User: The target is the Transposase InsH N-terminal domain-containing protein from bacteria.

Target sequence: MVFGGKLNRQNRWVILAELIPWDKVEEKYAALFVTNNGRPALPVRVALGALIIKEKSKLPDEELVEYIRESPYLQYFLGYEGYKDELPFDPSMMVHFRKRLSGNILKEINALIIEKNKADDEGRELCT

Starting nanobody, numbered sequentially along the chain: EVQLVESGGGLVQAGGSLRLSCVASGIDYRLVFVAWYRQPPGNERDWVATIARRKTYYADSVKGRFTVSRDNAKNTLYLQMNSLEPEDTATYYCWDFIFDIWGQGTLVTVSS

Predicted structure:
Amino acid sequence: MVFGGKLNRQNRWVILAELIPWDKVEEKYAALFVTNNGRPALPVRVALGALIIKEKSKLPDEELVEYIRESPYLQYFLGYEGYKDELPFDPSMMVHFRKRLSGNILKEINALIIEKNKADDEGRELCT
Amino acid sequence: EVQLVESGGGLVQAGGSLRLSCVASGIDYRLVFVAWYRQPPGNERDWVATIARRKTYYADSVKGRFTVSRDNAKNTLYLQMNSLEPEDTATYYCWDFIFDIWGQGTLVTVSS
Repeated sequence: MVFGGKLNRQNRWVILAELIPWDKVEEKYAALFVTNNGRPALPVRVALGALIIKEKSKLPDEELVEYIRESPYLQYFLGYEGYKDELPFDPSMMVHFRKRLSGNILKEINALIIEKNKADDEGRELCT
Repeated sequence: EVQLVESGGGLVQAGGSLRLSCVASGIDYRLVFVAWYRQPPGNERDWVATIARRKTYYADSVKGRFTVSRDNAKNTLYLQMNSLEPEDTATYYCWDFIFDIWGQGTLVTVSS
């Protein structure tokens, strides 16, 4: 049980995290986050989730990372399995996330959410 | 391009019932993750109820009295409000968490 099962399941970030098809998203964007020469790569979910949080919160990058540090719900959204009282990354990394995930990526994510939900609403269709 | 329009607000006596509607419009739109909020006079917006896919969630203050539902054929979100109390007086808004849009709001006044 991530976060020891203590998170309120009605929180908007918990719900949104469950609606996003992260496996499909990570597969689609994996090539943008190949392991570089000697530096650890952040998971796609962290980078993309941070951009989603940025767009929805409208916070400056420095305030954004503090917001994530202070919120177990935002950390859950980024894929954490437990709360960590530390910055998720240096705020300057937001520039790199925007470069790697530029364009209409939020529109693409929204379309994937709608597509997934449409299939689920039409019953328990077999895969694809 | 997605729009939400609430309706069904009005004046009702305490103990009464009212049904609010929130109609969504837009190309290829579907109500996936939507909620009702309310803003009492002079106060901040408070969460009321959420529907996300097939699950519903309610604030403790409305649990058992309010029911949120959805009609995907009409792209309409509903809030059935029963056993209304004066404290339920507010402007009620629908919110779509996917597209980050608010409706204009519909005023509900519960008189004692």

Reply: Every structure and binding change here is a computational prediction, not an observation.

User: The first variant pairs Val32Leu in the binder's CDR1 with Tyr57Arg in CDR2. Val32 rests against target Leu19, Ile114 and Asn117, and Tyr57 against Gln10 and Ile15. Is the prediction gain, loss or neutral?

Reply: A large predicted loss, with no reliable pose. Leucine may crowd its site, or arginine may replace the ring poorly, but the effects cannot be separated. The starting design remains the template.

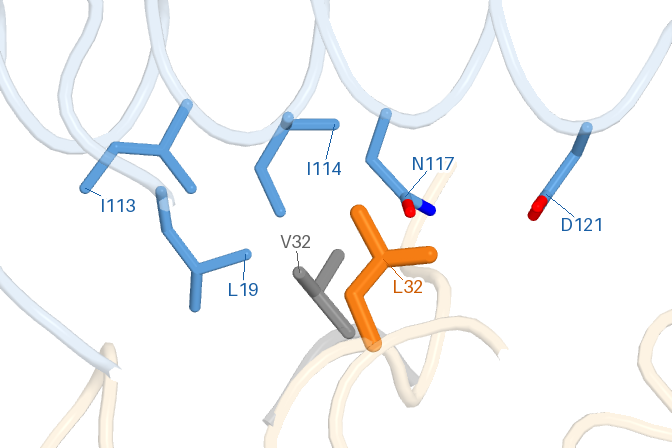
Val32Leu laid onto the earlier pose near target Leu19, Ile113, Ile114, Asn117 and Asp121, with the old side chain gray, the new orange and target residues blue. Each close-up shows one of several predicted models, with close polar atoms joined by dashes; the discussion ignores those that don't recur across predictions.

User: Consider Ile27Glu in CDR1, where isoleucine has no steady target contact. Does it raise, lower or preserve predicted binding?

Reply: It raises predicted binding, and this becomes the template. Glu27 makes no steady contact either, but the pose shifts. Binder Phe97 gains target Trp13 and Leu16, Val32 trades Leu19 and Asn117 for Ile113, and binder Asn72 loses its hydrogen bond to Asp121. The benefit seems indirect.

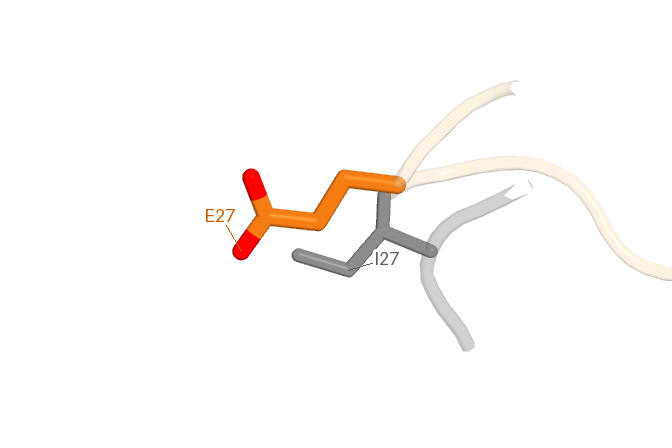
Ile27Glu, with no target residue close enough to draw.

User: CDR2's Lys55 only grazes target Glu18. How does Lys55Thr affect the bound state?

Reply: The modelled bound state is essentially unaltered. Threonine has no steady contact, suggesting that the lysine's brush with an opposite charge is worth little. The template stays.

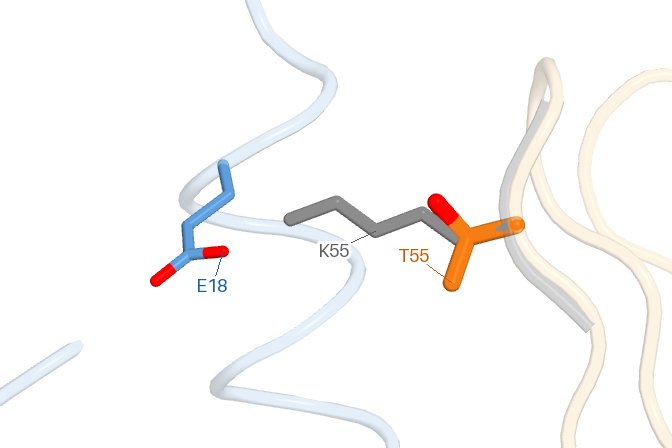
Lys55Thr near target Glu18.

User: In CDR1, Tyr29 has no steady contact, while Phe33 lies against target Arg12, Ile15, Leu16 and Leu19. Should I expect Tyr29Ser with Phe33Tyr to boost binding?

Reply: No, expect a decline, so neither is kept. Tyr33 loses Arg12, and the contact changes that came with Glu27 reverse. A hydroxyl may sit badly on this largely hydrophobic patch, though neither substitution is isolated.

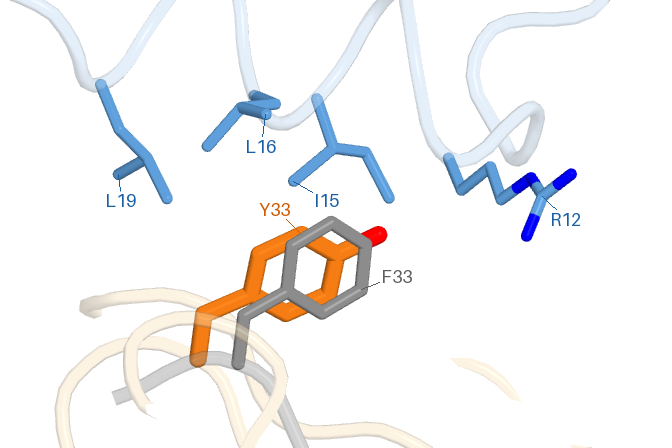
Phe33Tyr among target Arg12, Ile15, Leu16 and Leu19.

User: CDR3's Asp100 lightly touches target Lys56 in this template. True or false: Asp100Trp is predicted to bind less tightly.

Reply: True, much less tightly in the model, and the template stays. Tryptophan packs against Lys56, but binder Phe97 loses Trp13, Leu16 and Lys56. Although Val32 and Ile98 gain contacts, the bulky ring probably displaces Phe97, and it removes a charge that complements the lysine.

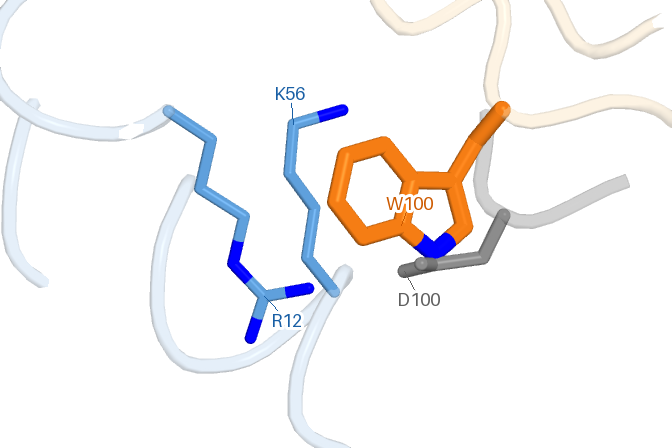
Asp100Trp near target Arg12 and Lys56.

User: Binder Phe33 covers target Arg12, Ile15, Leu16 and Leu19, and Tyr57 meets Gln10 and Ile15. Does Phe33Trp with Tyr57Phe hurt or help?

Reply: It hurts predicted binding badly, leaving no dependable pose, and both are dropped. Tryptophan may be too large for the patch, or Tyr57's hydroxyl may matter.

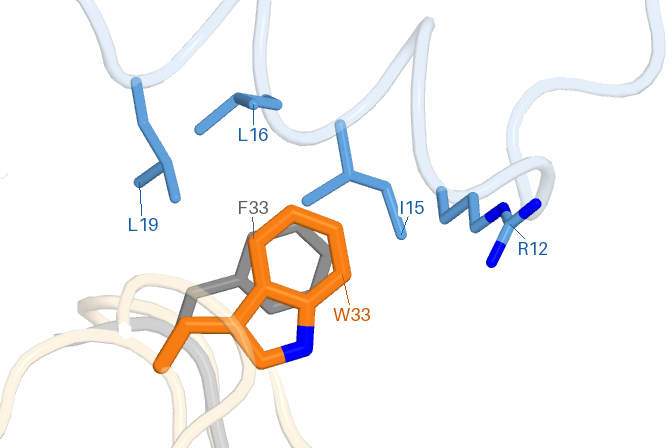
Phe33Trp among target Arg12, Ile15, Leu16 and Leu19.

User: Binder Val32 now sits on target Ile113 and Ile114. Is Val32Leu alone a gain, a loss or neutral?

Reply: A predicted loss, so valine stays. Leucine touches the same two isoleucines, while binder Ile98 loses Leu16. The longer side chain probably nudges the binder out of its close fit.

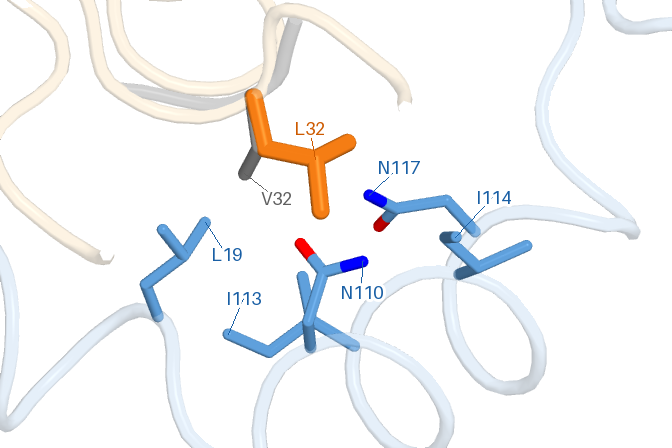
Val32Leu near target Leu19, Asn110, Ile113, Ile114 and Asn117.

User: Consider Arg30Tyr in CDR1 with Ala52Thr in CDR2. Arg30 contacts target Ile114, and Ala52 contacts Leu19. What happens to binding?

Reply: It falls sharply in the prediction, and neither is kept. Tyr30 packs against Ile114, Asn117 and Lys118 and hydrogen-bonds to Asp121, while Thr52 merely brushes Ile15. Despite other added contacts, binder Arg54 loses its salt bridge to Asp121, Ile98 loses Leu16, and Phe99 loses Leu106. The local gains apparently come at the expense of CDR3 packing.

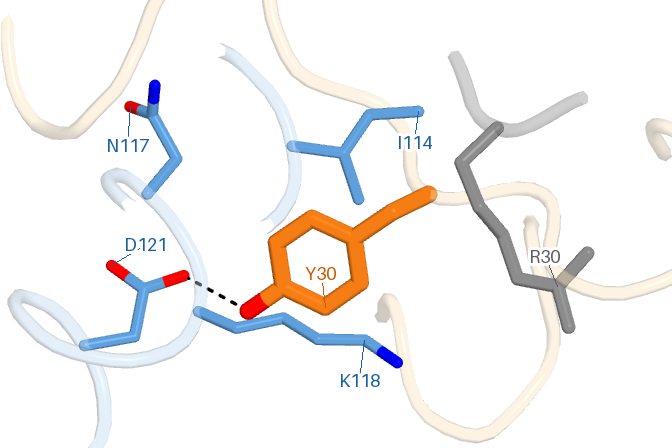
Arg30Tyr near target Ile114, Asn117, Lys118 and Asp121.

User: CDR3's Phe99 lies across target Leu106, Lys107 and Asn110. How would you characterise Phe99His?

Reply: The modelled bound state is strongly destabilised, so the template stands. Histidine only skims Asn110, although binder Trp47 gains Gln10. A smaller, more polar ring probably cannot cover the leucine and the lysine's hydrocarbon stem.

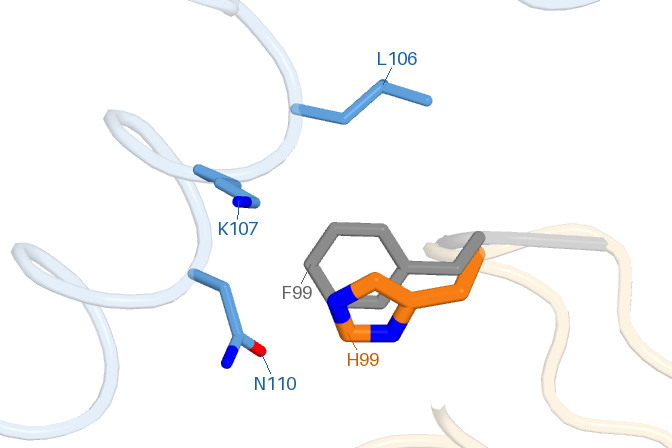
Phe99His near target Leu106, Lys107 and Asn110.

User: CDR3's Ile98 packs against target Leu16. Should I expect Ile98Ser to boost binding?

Reply: No, expect a steep decline, with no credible pose. Small, polar serine likely leaves a hydrophobic surface uncovered. Isoleucine stays.

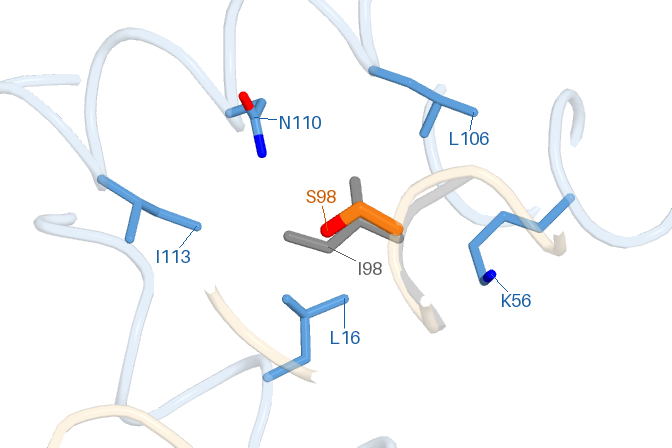
Ile98Ser laid onto the earlier pose near target Leu16, Lys56, Leu106, Asn110 and Ile113.

User: Ile98Gln with Phe99Ser changes the binder's contacts with target Leu16 and with Leu106, Lys107 and Asn110. True or false: predicted binding weakens.

Reply: True, predicted binding weakens greatly, and the template stays. No trustworthy pose emerges, consistent with both positions needing hydrophobic side chains, as the single substitutions suggest.

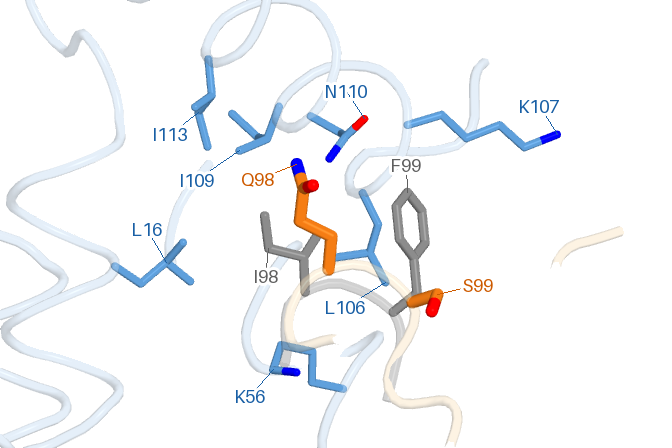
Ile98Gln and Phe99Ser laid onto the earlier pose near target Leu16, Lys56, Leu106, Lys107, Ile109, Asn110 and Ile113.

User: Does Phe33Asp, replacing the binder's ring on target Arg12, Ile15, Leu16 and Leu19, hurt or help?

Reply: It hurts predicted binding severely and is dropped. The pose is unresolved. Even with Arg12 nearby, placing a charge against three aliphatic side chains is probably too costly.

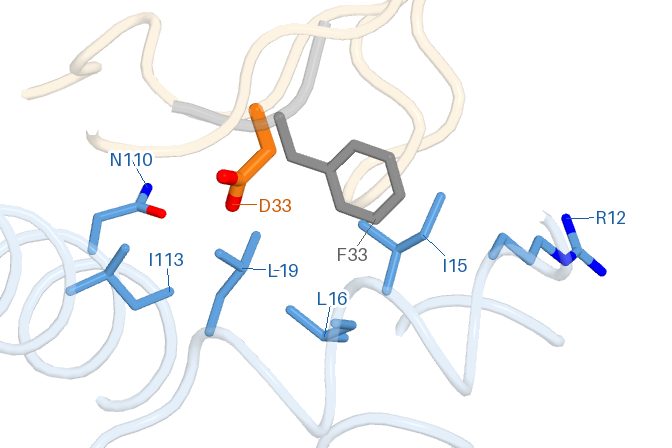
Phe33Asp near target Arg12, Ile15, Leu16, Leu19, Asn110 and Ile113.

User: Binder Ala52 touches target Leu19. Is Ala52Leu a gain, a loss or neutral?

Reply: A large predicted loss, without a reliable pose, so alanine stays. Leucine suits the patch chemically, but there is probably no room for it.

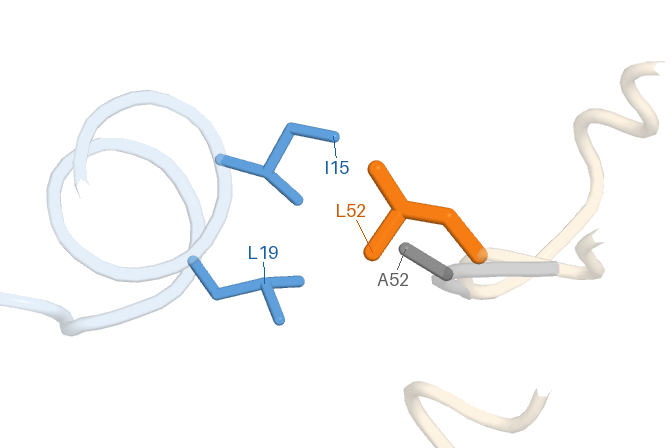
Ala52Leu near target Ile15 and Leu19.

User: Consider Trp95Ser at the base of CDR3, where tryptophan just brushes target Arg12. Does it raise, lower or preserve binding?

Reply: It raises predicted binding, and Ser95 joins Glu27 in the template. Serine has no steady target contact, while framework Trp47 gains Gln10. That contact also appears in losing variants, so it explains little. Removing bulk may let the loop settle.

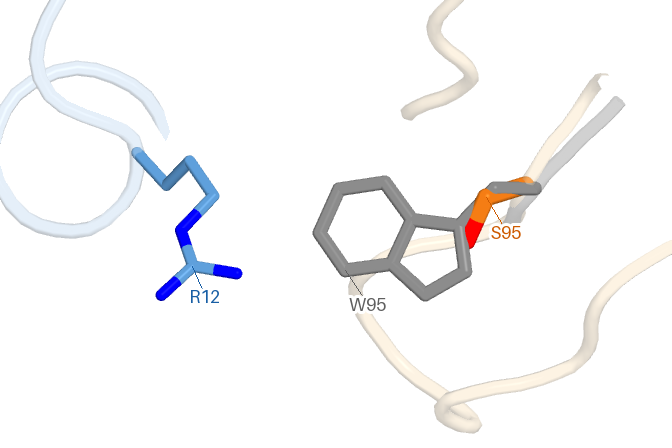
Trp95Ser near target Arg12.

User: Binder Ala52 meets target Leu19, and CDR3's Phe97 packs against Arg12, Trp13, Leu16 and Lys56, with a backbone hydrogen bond to Lys56. How does Ala52Gly with Phe97Tyr affect the bound state?

Reply: It is predicted to be strongly destabilised, with no convincing pose, and neither is kept. Glycine may loosen CDR2, or the added hydroxyl may not fit Phe97's site.

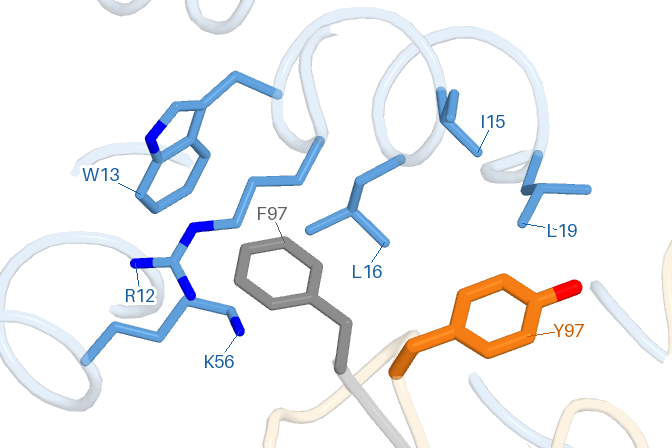
Phe97Tyr among target Arg12, Trp13, Ile15, Leu16, Leu19 and Lys56.

User: Binder Tyr29 has no steady contact. CDR2's Arg53 packs against target Asn117 and Asp120, with a hydrogen bond to the first and a salt bridge to the second. Should I expect Tyr29Ser with Arg53Gly to boost binding?

Reply: Yes, a boost is predicted, and both enter the template. Ser29 has no steady contact, and Gly53 only grazes Leu19 and Asn117. Binder Asp28 gains a salt bridge to Lys107, Arg30 gains a backbone hydrogen bond to Asn110, Ile98 trades Asn110 for Leu106, and Ala52 loses Leu19. Smaller side chains may let CDR1 settle closer, though neither substitution can be credited alone.

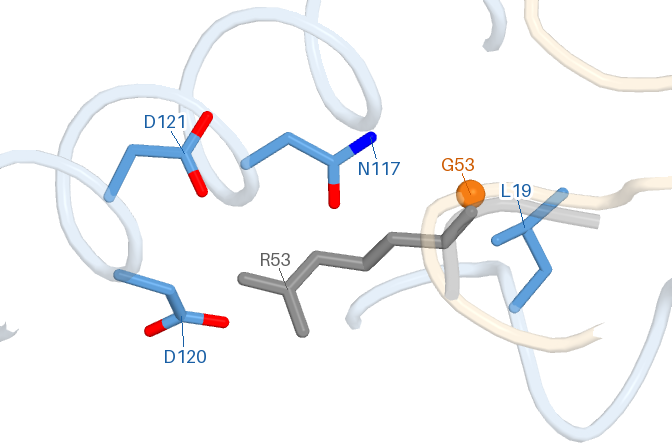
Arg53Gly near target Leu19, Asn117, Asp120 and Asp121.

User: Which design is best overall, and what does this target want?

Reply: The best carries Ile27Glu, Tyr29Ser, Arg53Gly and Trp95Ser. It is predicted to bind far better than the start, with a confidently modelled interface.

Final sequence: EVQLVESGGGLVQAGGSLRLSCVASGEDSRLVFVAWYRQPPGNERDWVATIAGRKTYYADSVKGRFTVSRDNAKNTLYLQMNSLEPEDTATYYCSDFIFDIWGQGTLVTVSS

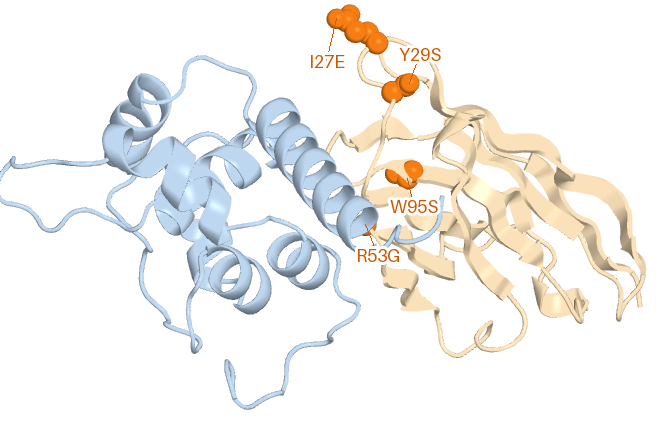
The final complex, with the target pale blue, the binder pale orange and side chains that differ from the start as orange spheres.

The predictions favor a closely fitted hydrophobic core on the target's helices. Binder Phe33 covers Ile15, Leu16 and Leu19, Phe97 meets Arg12, Trp13 and Leu16, Ile98 spans Leu16 and Leu106, and Phe99 lies on Leu106, Lys107 and Asn110. Compact Val32 suits Ile113 and Ile114, and alanine fares best of the residues tried at position 52.

Around that core, binder Trp47 and Tyr57 rest on Gln10, while Asp28, Asp100 and Arg54 pair with target Lys107, Lys56 and Asp121, respectively.

The predictions argue against polar replacements at binder positions 33, 98 and 99, and against extra bulk at 32, 52 and 100. They favor keeping the core and trying smaller or more polar residues at its margins, where the gains seem to come from how the whole binder sits.